Side-chain choices in a minibinder for archaeal ribosomal protein uL6

How does a small helical protein hold on to a surface that is part sheet and part loop? The site considered here, on the archaeal large ribosomal subunit protein uL6, mixes exposed valines and aromatic rings with polar side chains and backbone groups. A binder has to cover the greasy parts while compensating any polar group that it deprives of water.

The target sequence: MAKEIKEIVEIAPKVTVSYENHILTVKGPKGQNVRELYFPGIDISINGSEIVVDTENQKKQFKAMVGTYASHITNMIQGVTDGFEYKMTIVYSHFPMQTKVNGKEFVISNFLGEKKPRIAKIVGETTVKISGNSVTVTGINKEDVGQTTANIEQKTKIKRFDPRVFQDGIYVVNKS

The starting binder, 76 residues long: SEEIEERGTELLQAGADFYREVREAGLNVPPREVRRMKRRFERVLRELRRRDASPEVQRVIEMFIRRFDRLLERVQ

Predicted structure:
Amino acid sequence: MAKEIKEIVEIAPKVTVSYENHILTVKGPKGQNVRELYFPGIDISINGSEIVVDTENQKKQFKAMVGTYASHITNMIQGVTDGFEYKMTIVYSHFPMQTKVNGKEFVISNFLGEKKPRIAKIVGETTVKISGNSVTVTGINKEDVGQTTANIEQKTKIKRFDPRVFQDGIYVVNKS
Amino acid sequence: SEEIEERGTELLQAGADFYREVREAGLNVPPREVRRMKRRFERVLRELRRRDASPEVQRVIEMFIRRFDRLLERVQ
Repeated sequence: MAKEIKEIVEIAPKVTVSYENHILTVKGPKGQNVRELYFPGIDISINGSEIVVDTENQKKQFKAMVGTYASHITNMIQGVTDGFEYKMTIVYSHFPMQTKVNGKEFVISNFLGEKKPRIAKIVGETTVKISGNSVTVTGINKEDVGQTTANIEQKTKIKRFDPRVFQDGIYVVNKS
Repeated sequence: SEEIEERGTELLQAGADFYREVREAGLNVPPREVRRMKRRFERVLRELRRRDASPEVQRVIEMFIRRFDRLLERVQ
């Protein structure tokens, strides 16, 4: 008999989970996360207070996918219980960088003296708050928080071959 | 501790201010002054690594150190 590869994710208190039509729904105190999780040959089931991800396929691809799905499920549970919070810091030397949130846009003005603003998309239900030179990105969906943070960082990326390299930018300094 | 993490974040602004000064001087600064600023970053980085703290701050400090190294190549 081929060995079974499985990962088990515990369902936290005050969290409810359903898996129907390959869609996992995770509900908790901070809201809900919804994600389609489907890969032929990988089973997802709910057993009491546990979510089980397993496969009978011994190939490396299937073992990796089981681990990936378990990580996604773990993040969905953490999001609806604790949430995710990434902190960034604004650094500039000469041209005071001006930042604001306008709907689903993080607007960066006066970056290195540029007249045209740079705009980073805020993804999903992610919240961005600005306090002085501190930018805090929060949400219940880890991927959306991470993507929003990456969008902001990328809009202030300075190309390394520029002989006038500046250290101005908006940098991630904490992820929790 | 959170204190060293805050020092690391504050150090980033100090680095940007120093680089502005170098740029305004047309890169006409003693290499010793660049090495002095780089050593400040290295000390904080060593402390963060020793405490296994703030991997995000460590990454940014490492990037600034690489930029100081590039600057040293140009002023030498």

The binder faces the target with helices 1 and 3. The site includes strand residues such as V91, Y171 and V173, one loop spanning Y92 to H94, and another spanning F161 to Q167. Each candidate is compared with the parent sequence, meaning the best design up to that point. All structures are models, and computation rather than experiment decides whether a substitution strengthens, weakens or maintains binding.

1. We begin with A16→S + R20→H, in helix 1, and the candidate ranks far worse. In the parent sequence, R20 lies against the target's S93 and H94, while A16 only grazes the surface nearby. The candidate has no reliable placement on the target. Histidine may lack the reach of arginine, and serine may bring a hydroxyl into a sheltered spot, but the two effects cannot be separated.

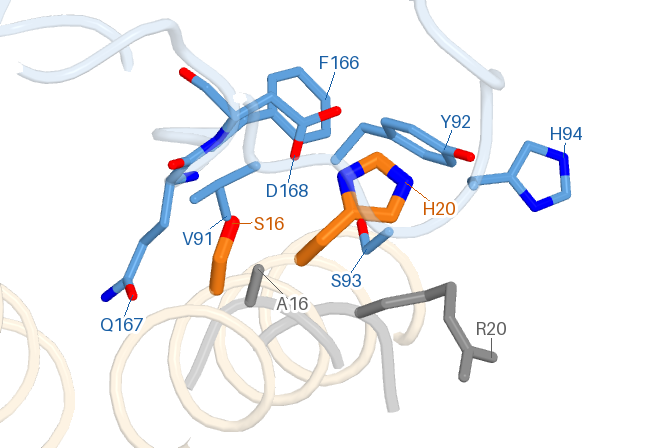
A16→S + R20→H is laid onto the parent's pose near target residues S93, H94 and F166, with old side chains gray, new ones orange and the target's residues blue. Here and below, any dashes link polar atoms that lie close in one sampled model; the discussion ignores those that don't recur across predictions.

2. E56→H + R70→M, in helix 3, is expected to enhance affinity. H56 keeps the glutamate's contacts with the target's V172, V173 and K175, though not N174. R70 has no consistent partner, whereas M70 reaches the target's F161, and a flexible, nonpolar methionine plausibly suits that ring. Elsewhere, the binder's A16 settles against S93 and F166, and its M63 against Q167. Neither substitution can be credited alone, and both enter the parent sequence.

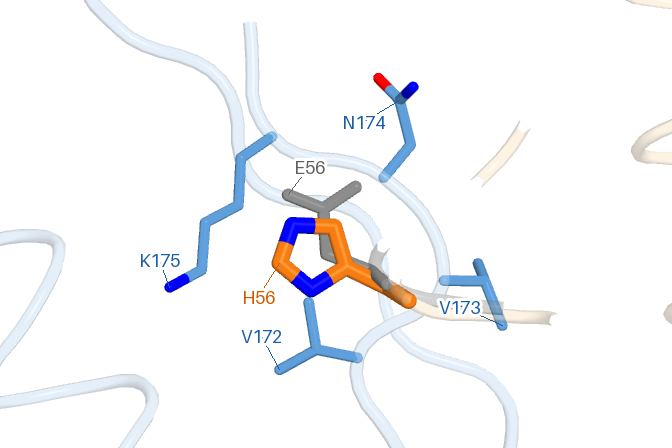
E56→H is shown beside the target's V172, V173, N174 and K175.

3. Next comes A16→M + M70→F, which underperforms badly in silico. The parent's A16 sits against the target's S93 and F166, and its M70 against F161. With both enlarged, no convincing complex emerges. Where an alanine already touches two target loops there is probably little room for methionine, though the stiff ring at 70 may also contribute.

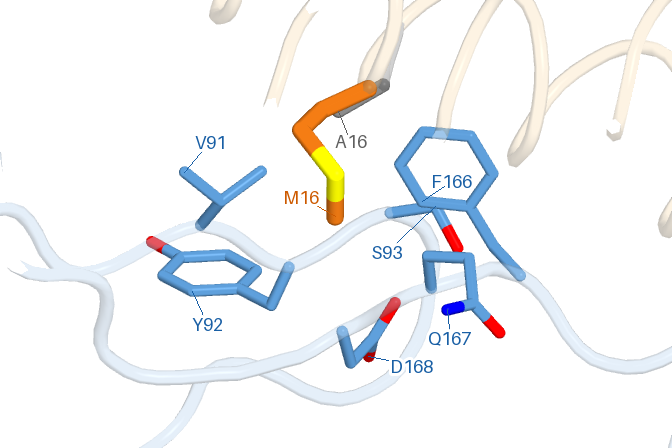
A16→M is overlaid on the parent's pose among target residues Y92, S93, F166 and Q167.

4. The single substitution F64→Y, in helix 3, is predicted to diminish binding sharply. F64 nestles among the target's V91, F166, Q167 and Y171. Tyrosine adds only a hydroxyl, yet the candidate cannot be positioned with any certainty. The likely reading is a close-fitting, largely nonpolar recess that offers this group neither room nor a suitable partner.

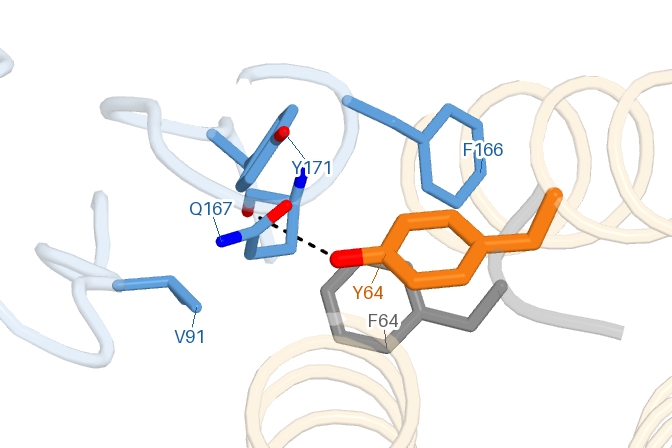
F64→Y appears with the target's V91, F166, Q167 and Y171.

5. With G15→L + F64→L, the design ranks much worse. G15, in helix 1, merely brushes the target's F166, while F64 fills the recess we have just seen. The candidate's binding mode is unresolved. Leucine at 64 stays hydrophobic but loses the broad aromatic face, and leucine at 15 adds bulk where there is no side chain at all. Either could be responsible.

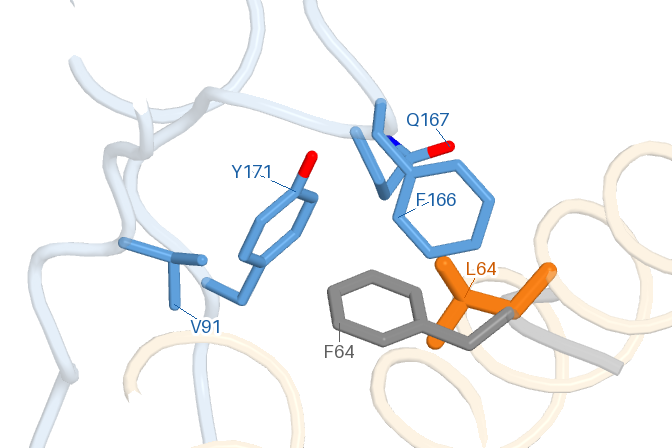
F64→L is seen against target residues V91, F166, Q167 and Y171.

6. V57→L, near the start of helix 3, outperforms the parent sequence in silico. Both valine and leucine rest on the target's V173, so no new partner explains the gain. Perhaps the longer side chain fits that nonpolar strand residue more snugly, and leucine also tends to favor a helix more than β-branched valine does. L57 is carried forward.

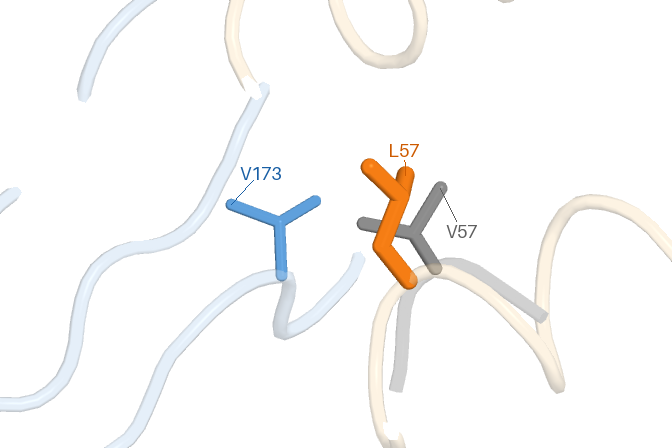
V57→L is shown next to the target's V173.

7. Back in helix 1, R20→N is expected to reduce affinity greatly. R20 now hydrogen-bonds to the backbone of the target's S93 and lies along S93 and H94. N20 instead touches Y92 and hydrogen-bonds to its backbone and to N133. That change of partners suggests that the binder has shifted, and the new bonds apparently do not repay the loss of arginine's long reach along the loop.

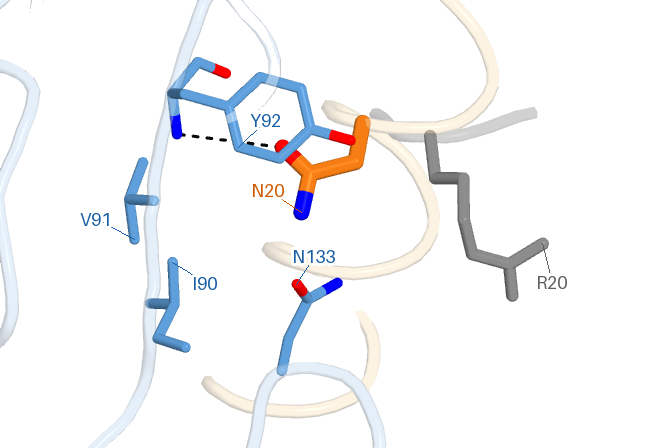
R20→N is drawn near the target's Y92 and N133, with the parent binder laid onto the new pose.

8. The pair F64→H + M70→W ranks far worse. H64 still meets the target's Q167 and Y171 but loses V91, consistent with a smaller, more polar ring filling the recess poorly. M70 has no persistent contact in the current parent, while W70 leans on the target's F161 and P163. That added contact either fails to compensate or is itself harmful.

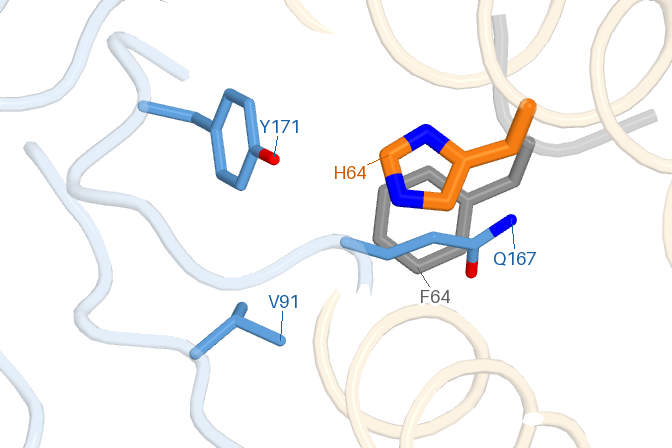
F64→H is pictured with target residues V91, Q167 and Y171.

9. L12→F + E73→Q is predicted to diminish binding substantially. In helix 1, L12 touches the target's V91, and F12 spreads over T89 and V173 as well. However, the binder's T9 loses T89 and its R20 loses H94, so the ring may be levering the helix out of place. Position 73, in helix 3, has no lasting target contact in either form, although an effect on the binder's own fold remains possible.

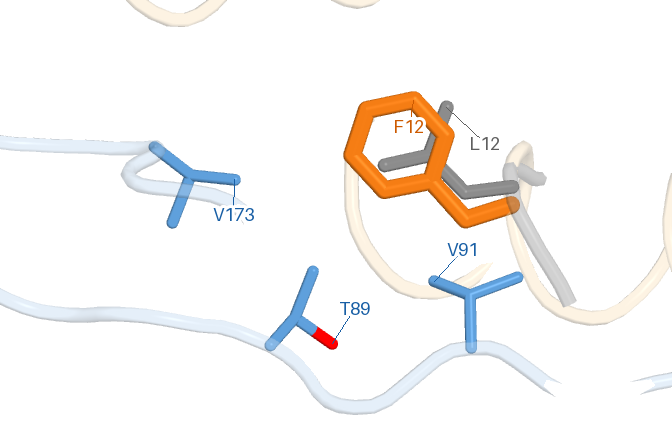
L12→F is shown over the target's T89, V91 and V173.

10. Taken alone, M70→F underperforms by a wide margin in silico. Unlike this parent's methionine, the phenylalanine engages the target's F161, D162 and P163. Meanwhile the binder's A16 leaves S93, and its Y19 trades F166 for Q167. A rigid ring against this loop seems to disturb the seating of helix 1, so a local gain in contact can be a poor bargain overall.

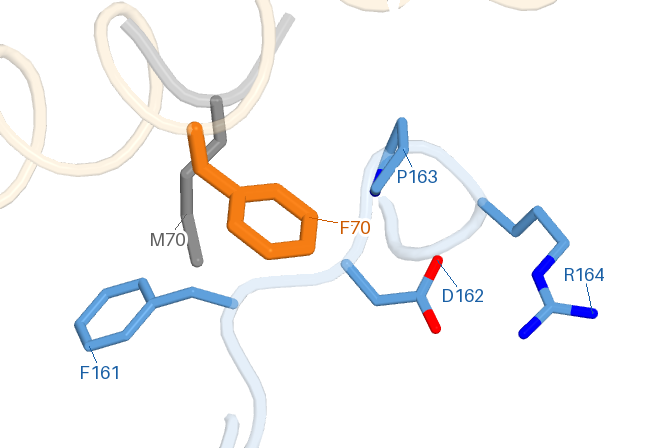
M70→F appears beside target residues F161, D162 and P163.

11. For V60→R + F64→N, both in helix 3, the ranking is far worse. The parent's V60 and F64 share the target's Y171, and F64 also touches V91 and Q167. No dependable arrangement is found for the candidate. Putting a charge and a small amide here presumably dismantles a hydrophobic patch, though we cannot say how much each costs.

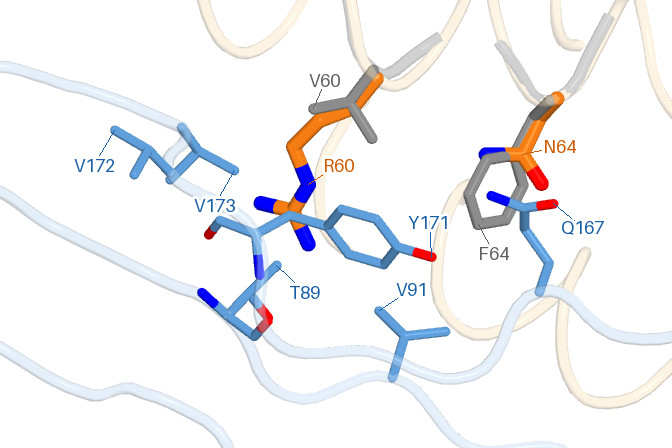
V60→R + F64→N is superimposed on the parent's pose by the target's V91, Q167 and Y171.

12. L57→K + F64→Y is expected to reduce affinity severely. In the parent sequence, L57 covers the target's V173, and F64 sits among V91, Q167 and Y171. How the candidate would bind is unclear. Tyrosine alone is damaging in candidate 4 and could suffice here, so we learn little about lysine, even if a charge seems an awkward neighbor for valine.

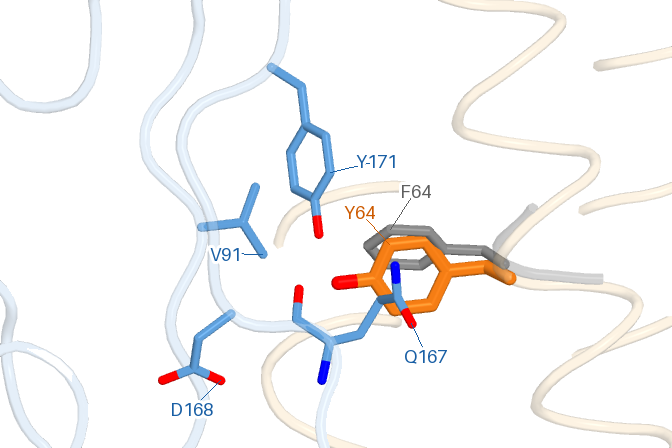
F64→Y is laid onto the parent's pose amid target residues V91, Q167, D168 and Y171.

13. Q13→M, in helix 1, ranks much worse. The glutamine hydrogen-bonds to the backbone of the target's Y92. Methionine is similar in length and still touches Y92, but cannot reproduce that bond. This isolated change suggests that the position needs a polar partner for the backbone, and that simply covering it is not enough.

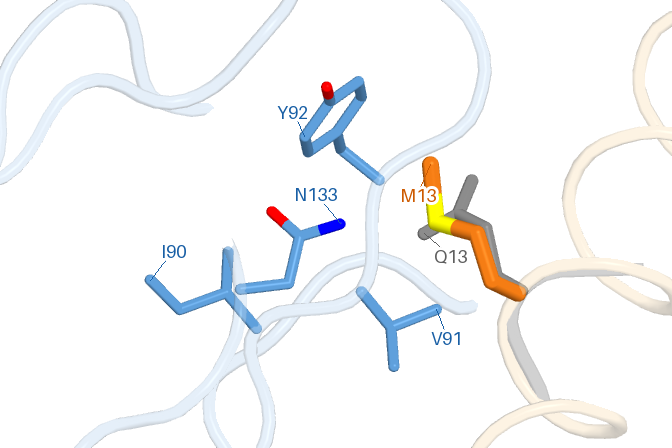
Q13→M is shown with the target's V91, Y92 and N133.

14. The candidate carrying R20→S + M70→Q underperforms heavily in silico. It gives up the arginine that bonds to the target's S93 backbone and rests on H94, and it yields no trustworthy complex. Serine is probably too short to stand in. M70 has no stable partner in this parent, but a cost from glutamine cannot be excluded.

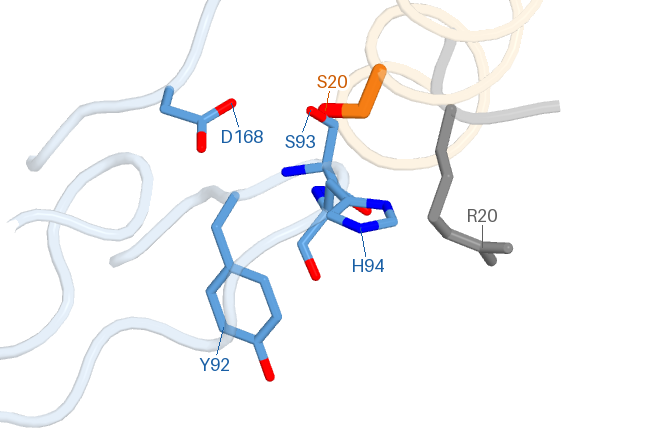
R20→S is overlaid on the parent's pose near target residues Y92, S93 and H94.

15. A charge reversal, R20→E, is predicted to diminish binding drastically. The same arginine is removed from the target's S93 and H94, and the binder finds no well-defined position. Glutamate is shorter, cannot donate a hydrogen bond as arginine does, and might be repelled by the target's nearby D168. Since neutral asparagine also fares poorly, repulsion is unlikely to be the whole explanation.

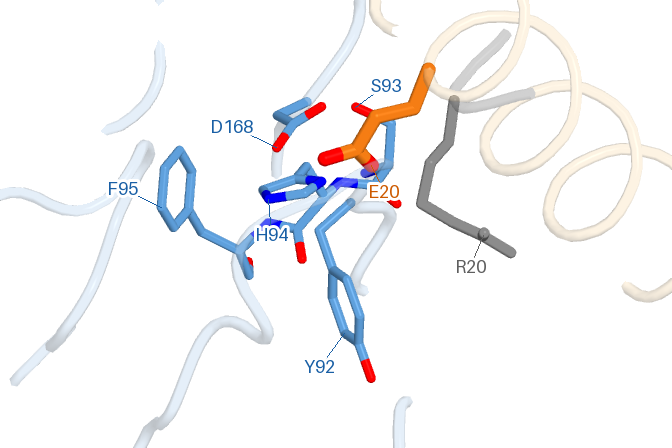
R20→E is placed on the parent's pose beside the target's S93, H94 and D168.

16. R23→E + M63→S is predicted to boost binding. In helix 1, R23 only skims the target's H94 and V165, and E23 is similarly peripheral, near H94, P163 and R164. It may benefit from the charge of R164, though no salt bridge is seen. In helix 3, M63 lies against the target's Q167 and Y171, whereas S63 hydrogen-bonds to Q167, plausibly a better match for that amide. Either change could account for the gain, and both join the parent sequence.

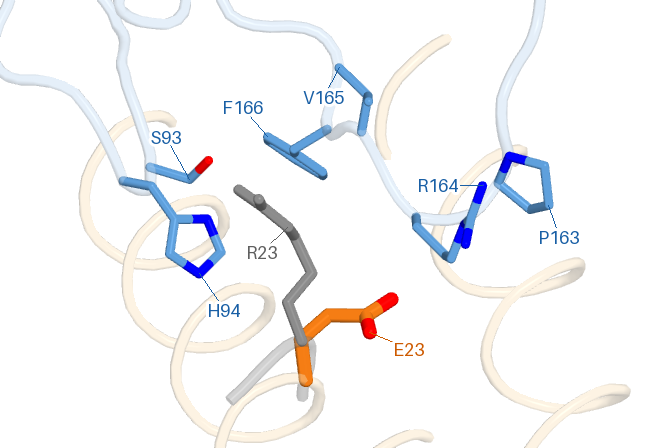
R23→E is seen near target residues H94, P163, R164 and V165.

17. Q13→I + R67→E ranks far worse. The parent's Q13 bonds to the target's Y92 backbone. Its R67, in helix 3, bonds to the backbone of P163 and V165 while lying along F161, F166 and Q167. The candidate has no credible bound structure. Neither replacement can donate a side-chain hydrogen bond, so attachments to both target loops are probably lost together.

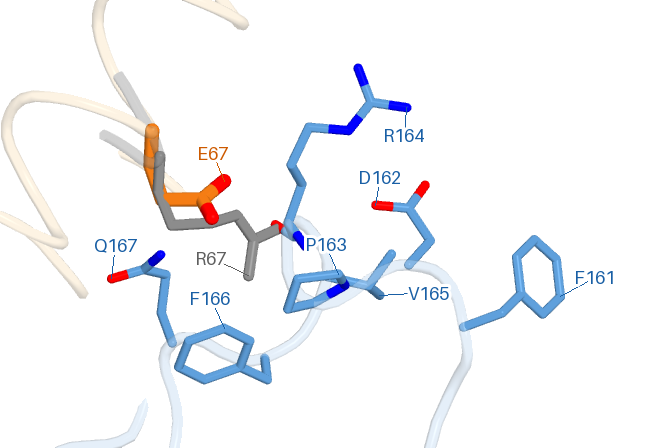
R67→E is shown with the target's F161, P163, V165, F166 and Q167.

18. S54→M + M70→F is expected to reduce affinity markedly. S54, in the loop before helix 3, makes glancing contact with the target's V173, while M54 reaches N174. At 70, methionine's contact with F161, present again in this parent, gives way to a ring on P163. The binder also loses its hydrogen bonds from E5 to N174 and from R74 to the P163 backbone. Each new side chain may be displacing a polar partner, and candidate 10 already argues against F70.

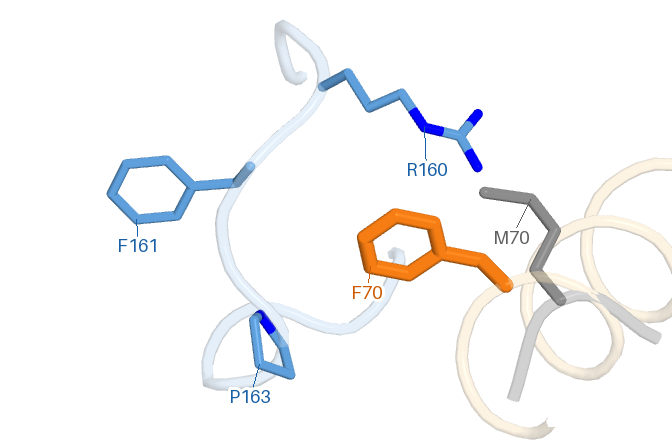
M70→F appears alongside target residues R160, F161 and P163.

The best design overall is candidate 16, which ranks far better than the start in silico and carries R23→E + E56→H + V57→L + M63→S + R70→M.

Its sequence: SEEIEERGTELLQAGADFYREVEEAGLNVPPREVRRMKRRFERVLRELRRRDASPHLQRVIESFIRRFDMLLERVQ

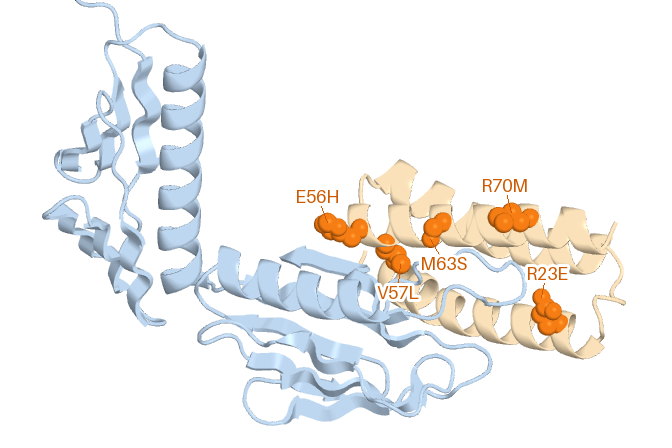
The whole final complex shows the target in pale blue and the binder in pale orange, with side chains that differ from the start as orange spheres.

So what does this target want? Over its strands, the predictions favor well-fitted nonpolar side chains: the binder's L12 on V91, L57 on V173, V60 on Y171, and F64 among V91, Y171 and the loop residues F166 and Q167. Around them, the binder's T9 meets T89, E5 bonds to N174, and H56 lies along V172, V173 and K175.

At the target's loops, the predictions favor long polar side chains that reach the backbone: the binder's Q13 to Y92, R20 to S93, R67 to P163 and V165, and Y19 and R74 to P163. The best model also keeps a small alanine at 16 and has flexible methionine at 70, serine at 63 and glutamate at 23, although those last three each arrive as half of a pair.

The predictions argue against replacing F64, even with tyrosine, shortening R20, making position 13 nonpolar, or putting an aromatic ring at 70. Extra bulk at 12 or 16 and an acid at 67 also look unfavorable, on evidence from paired substitutions only. In these models, added contact is a poor trade when it unseats the interactions already in place.